A binder for this site on small nuclear ribonucleoprotein Sm D3, from Peronosporaceae, faces two chemical demands at once. The exposed edge of a beta strand needs hydrogen-bond partners for its backbone, while the largely nonpolar surface beside it needs side chains that shield it from water.

Target sequence: MAVTGKRGVGIPTILLHDGEGTIVSIEMKTGETYRGLLDETEDNMNCVMKDAVRTDINGNTSQVEQVYLRGSQILFIVFPDIYPLQPNVTIHISLG

Starting 88-residue minibinder: EEEKIYEAIIKEDVDENGIYYYLLELKSKGIRVLVLQEDEDDETDLDEILRRVIRRLRELGIKFEEYELEYLDDEGEIKVIFKEVKNQ

Predicted starting complex, target first:
Amino acid sequence: MAVTGKRGVGIPTILLHDGEGTIVSIEMKTGETYRGLLDETEDNMNCVMKDAVRTDINGNTSQVEQVYLRGSQILFIVFPDIYPLQPNVTIHISLG
Amino acid sequence: EEEKIYEAIIKEDVDENGIYYYLLELKSKGIRVLVLQEDEDDETDLDEILRRVIRRLRELGIKFEEYELEYLDDEGEIKVIFKEVKNQ
Repeated sequence: MAVTGKRGVGIPTILLHDGEGTIVSIEMKTGETYRGLLDETEDNMNCVMKDAVRTDINGNTSQVEQVYLRGSQILFIVFPDIYPLQPNVTIHISLG
Repeated sequence: EEEKIYEAIIKEDVDENGIYYYLLELKSKGIRVLVLQEDEDDETDLDEILRRVIRRLRELGIKFEEYELEYLDDEGEIKVIFKEVKNQ
């Protein structure tokens, strides 16, 4: 409902902006991942993450205080990246 | 009680800025996965993308053994059914 209905604003951009201030996980096309605070976002899907943990394709991790990610290099984003210590919760079946 | 099913709908679309994407929602978990692509022809490996997404979901604590794809004739919508087996 609130994610659509405006011209010039697509679903990817809406989701990215809605994720500001949350912990997200972003996987790059190169296979590396960043998990941290989504601090700033742009309409072309570029974004800035803060206090992120970078994991390379070999599994090595490093702390990154701030990183600018280009949208063209992003493969996918998980919103929000809530570590759910929560057990397996009810799964929504959204089909009719 | 031995198997739980997670379902998500994947819809391919393109926005006004030319961003091709798939959106996978696991609404009962409050998780959305936004997959970005450069253009329609670059997504020839949907299985590869799903495998990478699935691996990441497992790292987030969402457990399942396998998934199935059910093609919905709704303009390219695909249902992904994640199956979890508890007694093994």

All structures and binding effects described here come from computation, and none has been measured in the laboratory.

The binder lays its fourth strand along that edge, with the backbones of R32, L34 and L36 bonding to the target's F79, I77 and L75, respectively. On one side, the binder's third strand covers a target helix bearing I11, P12 and L15. On the other, the binder's helix rests against the target's L75, F76 and V78. Each mutant is compared with the template, the best design so far, and its swaps are kept only if it does better.

Incorporating I19->Y, R32->N and L60->M is predicted to reduce affinity. In the binder's third strand, Y19 keeps the contact that isoleucine makes with the target's M45 but loses P12. N32 preserves the backbone bond to target F79, and M60, in the helix, reaches target P80 as well as V78. Uncovering P12 may be the cost, although the three swaps cannot be separated.

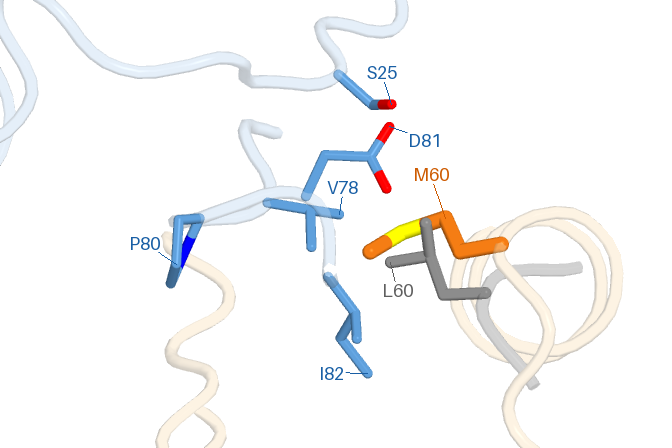
L60->M is shown near the target's V78 and P80, with the old side chain gray, the new one orange and target residues blue. These views use one predicted model apiece and draw its polar contacts as dashes; only those that persist from model to model count as bonds in the text.

In this binder, K4->I, E16->G and L60->I together leave computed binding about the same. Position 4 lies off the interface, the loop glycine only grazes the target's G8 where glutamate rested against it, and I60 trades target V78 for D81. Either these contacts matter little or their effects cancel.

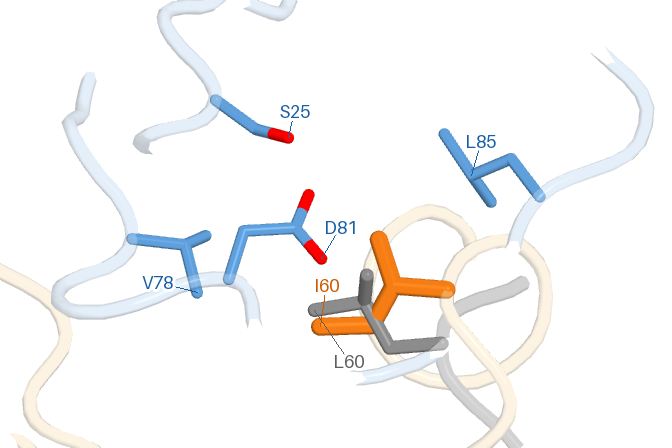
L60->I is shown with the target's S25, V78, D81 and L85.

After Y21->V, the binder is predicted to bind more loosely. The tyrosine ring in the third strand spans the target's I11 and P12, whereas valine reaches only P12. The binder also shifts, parting its D15 from target G10 and its I19 from target P12. The large ring appears to help seat its neighbors.

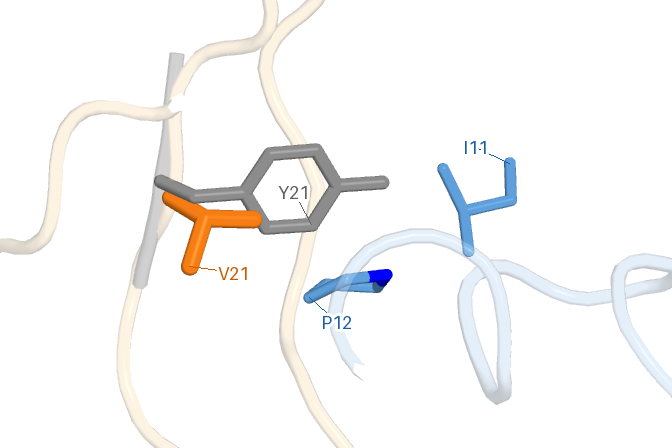
Y21->V is shown beside the target's I11 and P12.

Judged against the template, L23->A confers greatly diminished predicted binding. L23, farther along the same strand, meets the target's L15, and with alanine there the complex can no longer be modelled reliably. A methyl group is probably too short to maintain this leucine-to-leucine contact.

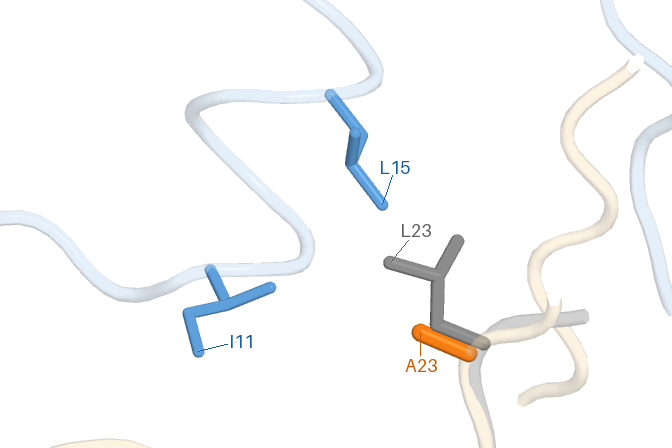
L23->A is shown with the target's I11 and L15.

The pair E16->L and V53->L is expected to weaken binding. L16 in the loop makes only glancing contact with the target's G8, L53 in the helix still meets target F76, and the binder moves on its site. Leucine branches farther from the backbone than valine and may fit differently against the ring, but either swap could cause the movement.

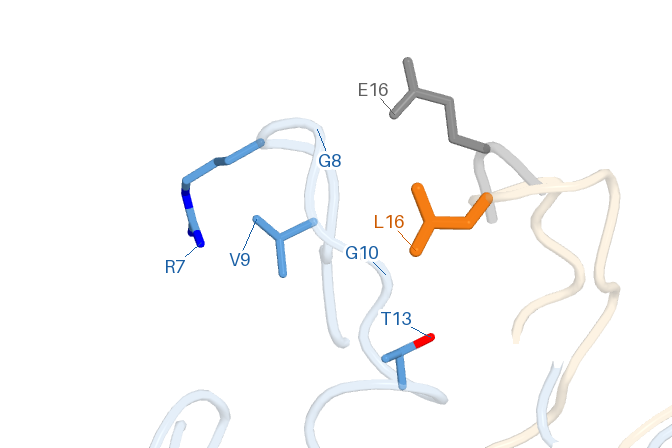
E16->L is shown by the target loop from R7 to G10.

The complex between the target and the K27->Q, G30->W, L34->F mutant is predicted to be far weaker than the template's. No dependable binding arrangement emerges. In the template, the loop residue K27 is off the interface, G30 just brushes the target's F79 and P80, and L34 lies against target P12 and F79. Two new aromatic rings on the pairing strand may be more than the site can hold.

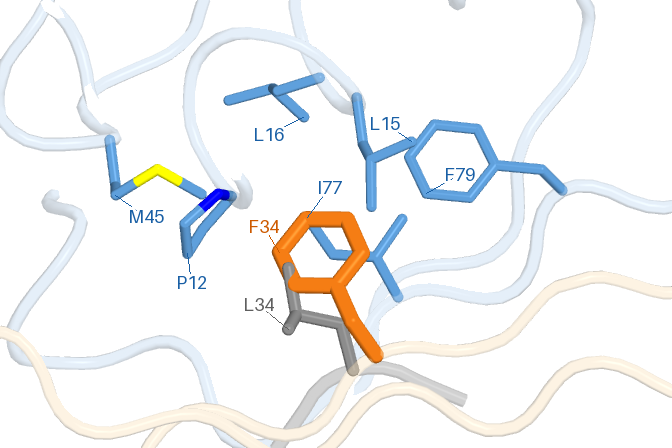
L34->F is shown among the target's P12, L15, I77 and F79.

Incorporating V53->I and R56->V is predicted to boost affinity, and this mutant becomes the template. Both helix positions keep touching the target's F76, although V56 gives up arginine's contact with target T33. The binder's L60 meanwhile moves from target V78 to R35. Compact, branched hydrocarbons plausibly suit the phenyl ring, but the gain belongs to the pair.

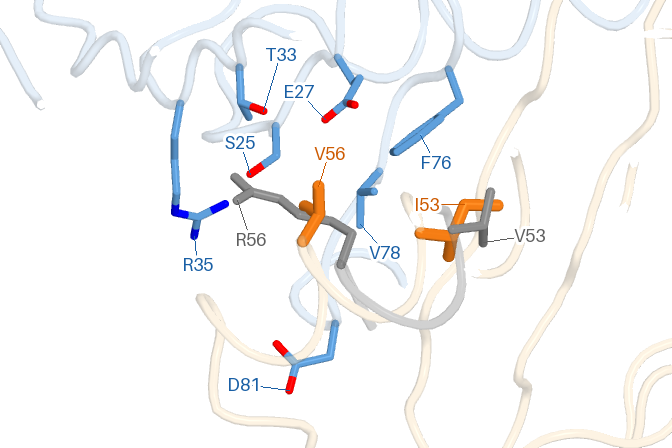
R56->V and V53->I are shown with the target's E27, T33 and F76.

In this binder, E12->R boosts computed binding and is carried forward. Neither side chain at this loop position makes a lasting contact with the target, though the binder's I49 regains a contact with target L75. The charge reversal may act indirectly, but the contacts do not show how.

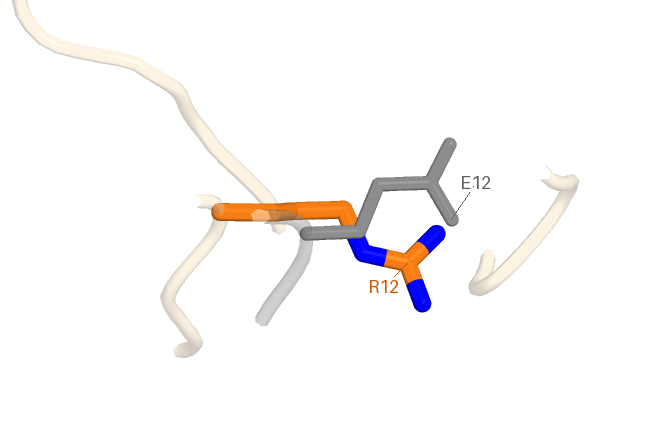
E12->R is shown with no target residue near enough to draw.

After E1->P, E3->Y and T44->V, the binder is predicted to bind tighter, so all three join the template. These positions, in two loop regions and the first strand, stay clear of the target before and after. Two more negative charges are gone, but no contact explains the gain.

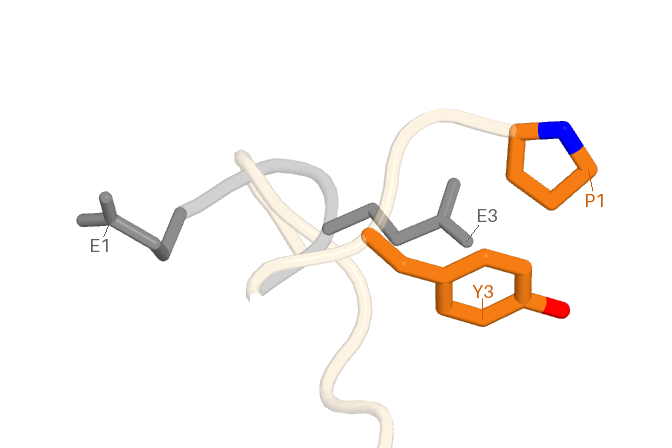
E1->P and E3->Y are shown with the old binder laid onto the new pose and no target residue in range.

Judged against the template, L34->R with L60->Y confers sharply diminished predicted binding. The mutant has no trustworthy modelled position on the target. Arginine would put a charge where leucine meets the target's nonpolar P12 and F79, which is probably costly. The bulkier tyrosine, replacing a leucine against target R35, may contribute too.

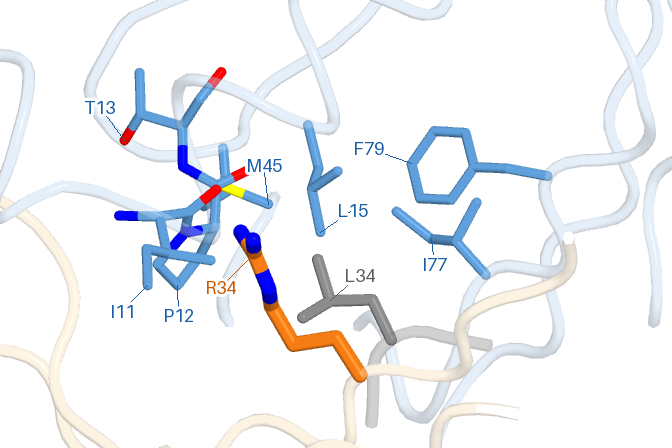
L34->R is shown near the target's P12 and F79, with the mutant laid onto the template's pose.

The combination R32->Y, V35->M and V56->Q is expected to weaken binding. On the pairing strand, Y32 keeps its backbone bond and adds contacts with the target's F79 and I82, while M35 stays on target F76. Q56 hydrogen-bonds to target E27 and touches T33 as well as F76. However, the binder's I19 leaves target P12 and M45, and a backbone bond that the template's G30 now makes to target D81 is lost. The local gains apparently fail to offset these losses.

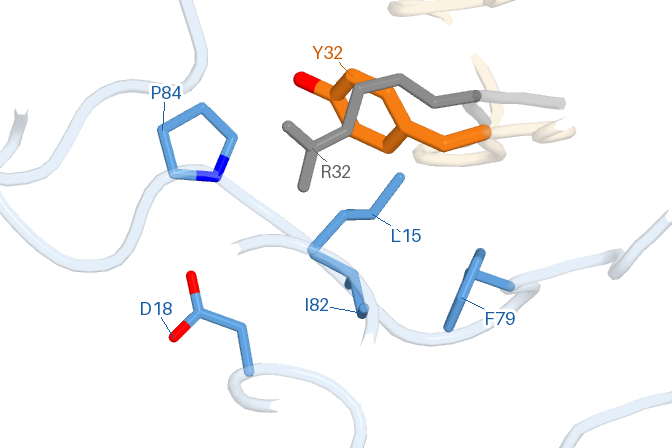
R32->Y is shown with the target's L15, F79 and I82.

The complex between the target and the L36->F mutant is computed to be less tight than the template's. Like leucine, phenylalanine touches the target's M45 and I74 and bonds through its backbone to L75. Yet at the strand's other end, binder G30 loses its bond to target D81. The larger ring may slightly displace the whole strand.

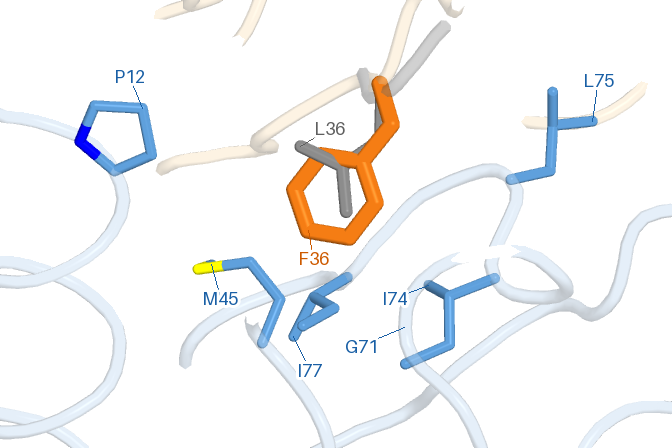
L36->F is shown among the target's M45, I74 and L75.

Incorporating I49->R, V56->L and L57->M, all in the helix, is predicted to reduce affinity severely. R49 only skims the target's L75, which isoleucine covers, and M57 loses leucine's contact with target V78. L56 extends from target F76 to S25 and V78. Giving up nonpolar contacts on both sides of F76 probably outweighs that added reach.

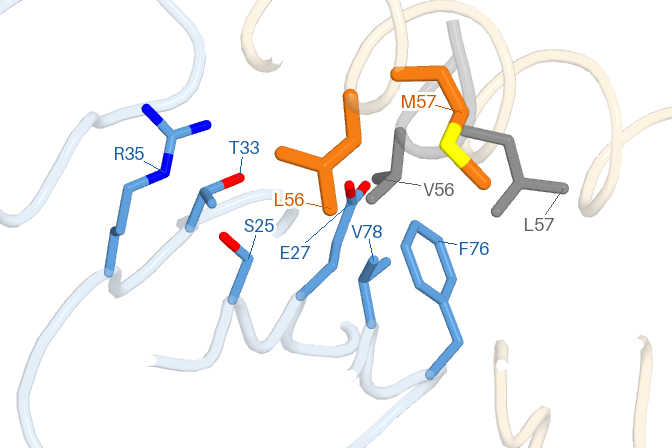
V56->L and L57->M are shown with the target's S25, F76 and V78.

In this binder, V35->I, Q37->E and R55->M do not appreciably alter predicted binding, and the template stands. I35 meets the target's F76 as valine does, and position 37 stays off the interface. M55 forfeits a salt bridge from the helix to target E27, which suggests that this ion pair is dispensable unless another swap compensates.

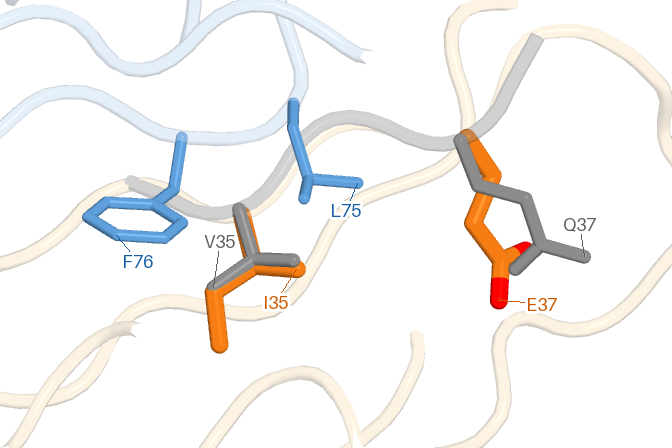
V35->I and Q37->E are shown near the target's L75 and F76.

After V33->Y and E38->Y, the binder is predicted to bind far more loosely. V33 sits against the target's F76 and V78, but Y33 lies by L15 and F79, and the loop residue Y38 loses glutamate's salt bridge to target K29. The strand pairing slips: binder V35 replaces L34 as the partner of target I77, and binder L23 leaves target L15. Tyrosine may be too large for the valine's place, though the lost ion pair could also matter.

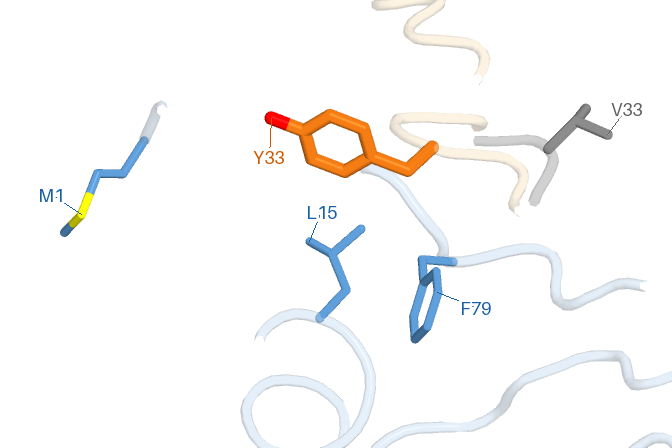
V33->Y is shown near the target's L15 and F79, with the old binder laid onto the new pose.

Judged against the template, Q37->L, L60->I and L69->W confer improved predicted binding, and all are kept. L37 and W69, in the fourth and fifth strands, do not engage the target, and I60 touches target R35 just as leucine does. The binder's R52 gains a hydrogen bond to the backbone of target M28. This may reflect a better-seated helix, but no single swap can be credited.

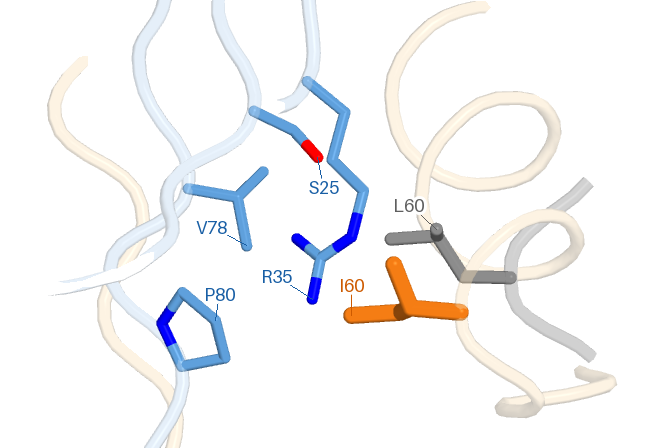
L60->I is shown with the target's R35, V78 and P80.

The pair L34->F and I60->M is expected to weaken binding greatly. F34 keeps leucine's contacts with the target's P12, F79 and I77 and adds L15, while M60 adds target V78 to R35. But binder L23 loses target L15, and binder I19 loses target P12. The ring seems to crowd out its neighbors, consistent with the earlier F34 mutant, although neither tests that swap alone.

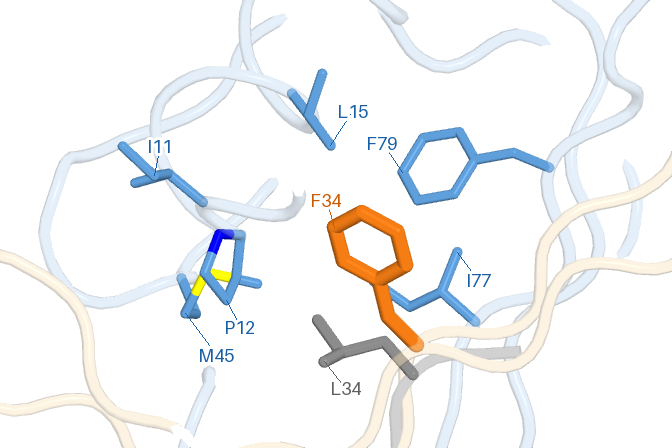
L34->F is shown with the target's I11, P12, L15 and F79.

The best design carries E1->P, E3->Y, E12->R, Q37->L, T44->V, V53->I, R56->V, L60->I and L69->W. Its interface is modelled with confidence, and it is predicted to bind far better than the starting binder.

Final sequence: PEYKIYEAIIKRDVDENGIYYYLLELKSKGIRVLVLLEDEDDEVDLDEILRRIIRVLREIGIKFEEYEWEYLDDEGEIKVIFKEVKNQ

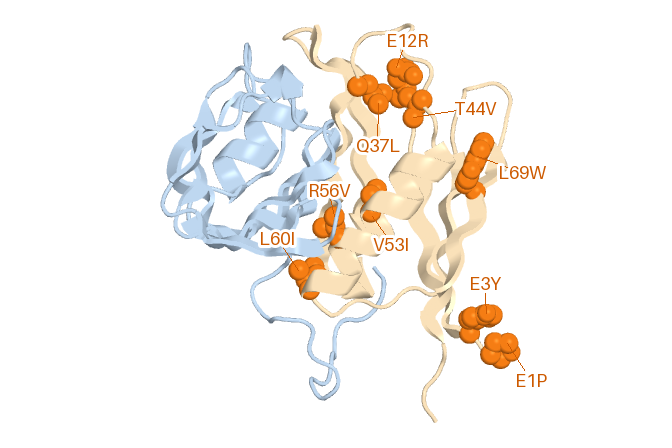
The final complex is shown with the target pale blue, the binder pale orange and the side chains that differ from the start as orange spheres.

For this target, the predictions favor a binder strand that stays in register, with positions 30, 32, 34 and 36 bonded to the target's D81, F79, I77 and L75. That strand does best with modest aliphatic side chains: valine at 33, leucine at 34 and 36, and valine or isoleucine at 35. Against the target's helix, the binder needs enough reach, supplied by I19, the ring of Y21 and L23. Over the target's L75, F76 and V78, the favored binder residues are the nonpolar I49, I53, V56 and L57, with R52 meeting target E27 and M28 at the rim. Changes away from the interface can also help, for reasons the contacts leave open.

The predictions argue against shortening binder positions 21 or 23, placing aromatic rings at 33, 34 or 36, and putting a charge at 34 or 49, although only the swaps at 21, 23 and 36 are tested singly. A side chain that gains contacts of its own is seldom favored when its neighbors lose theirs.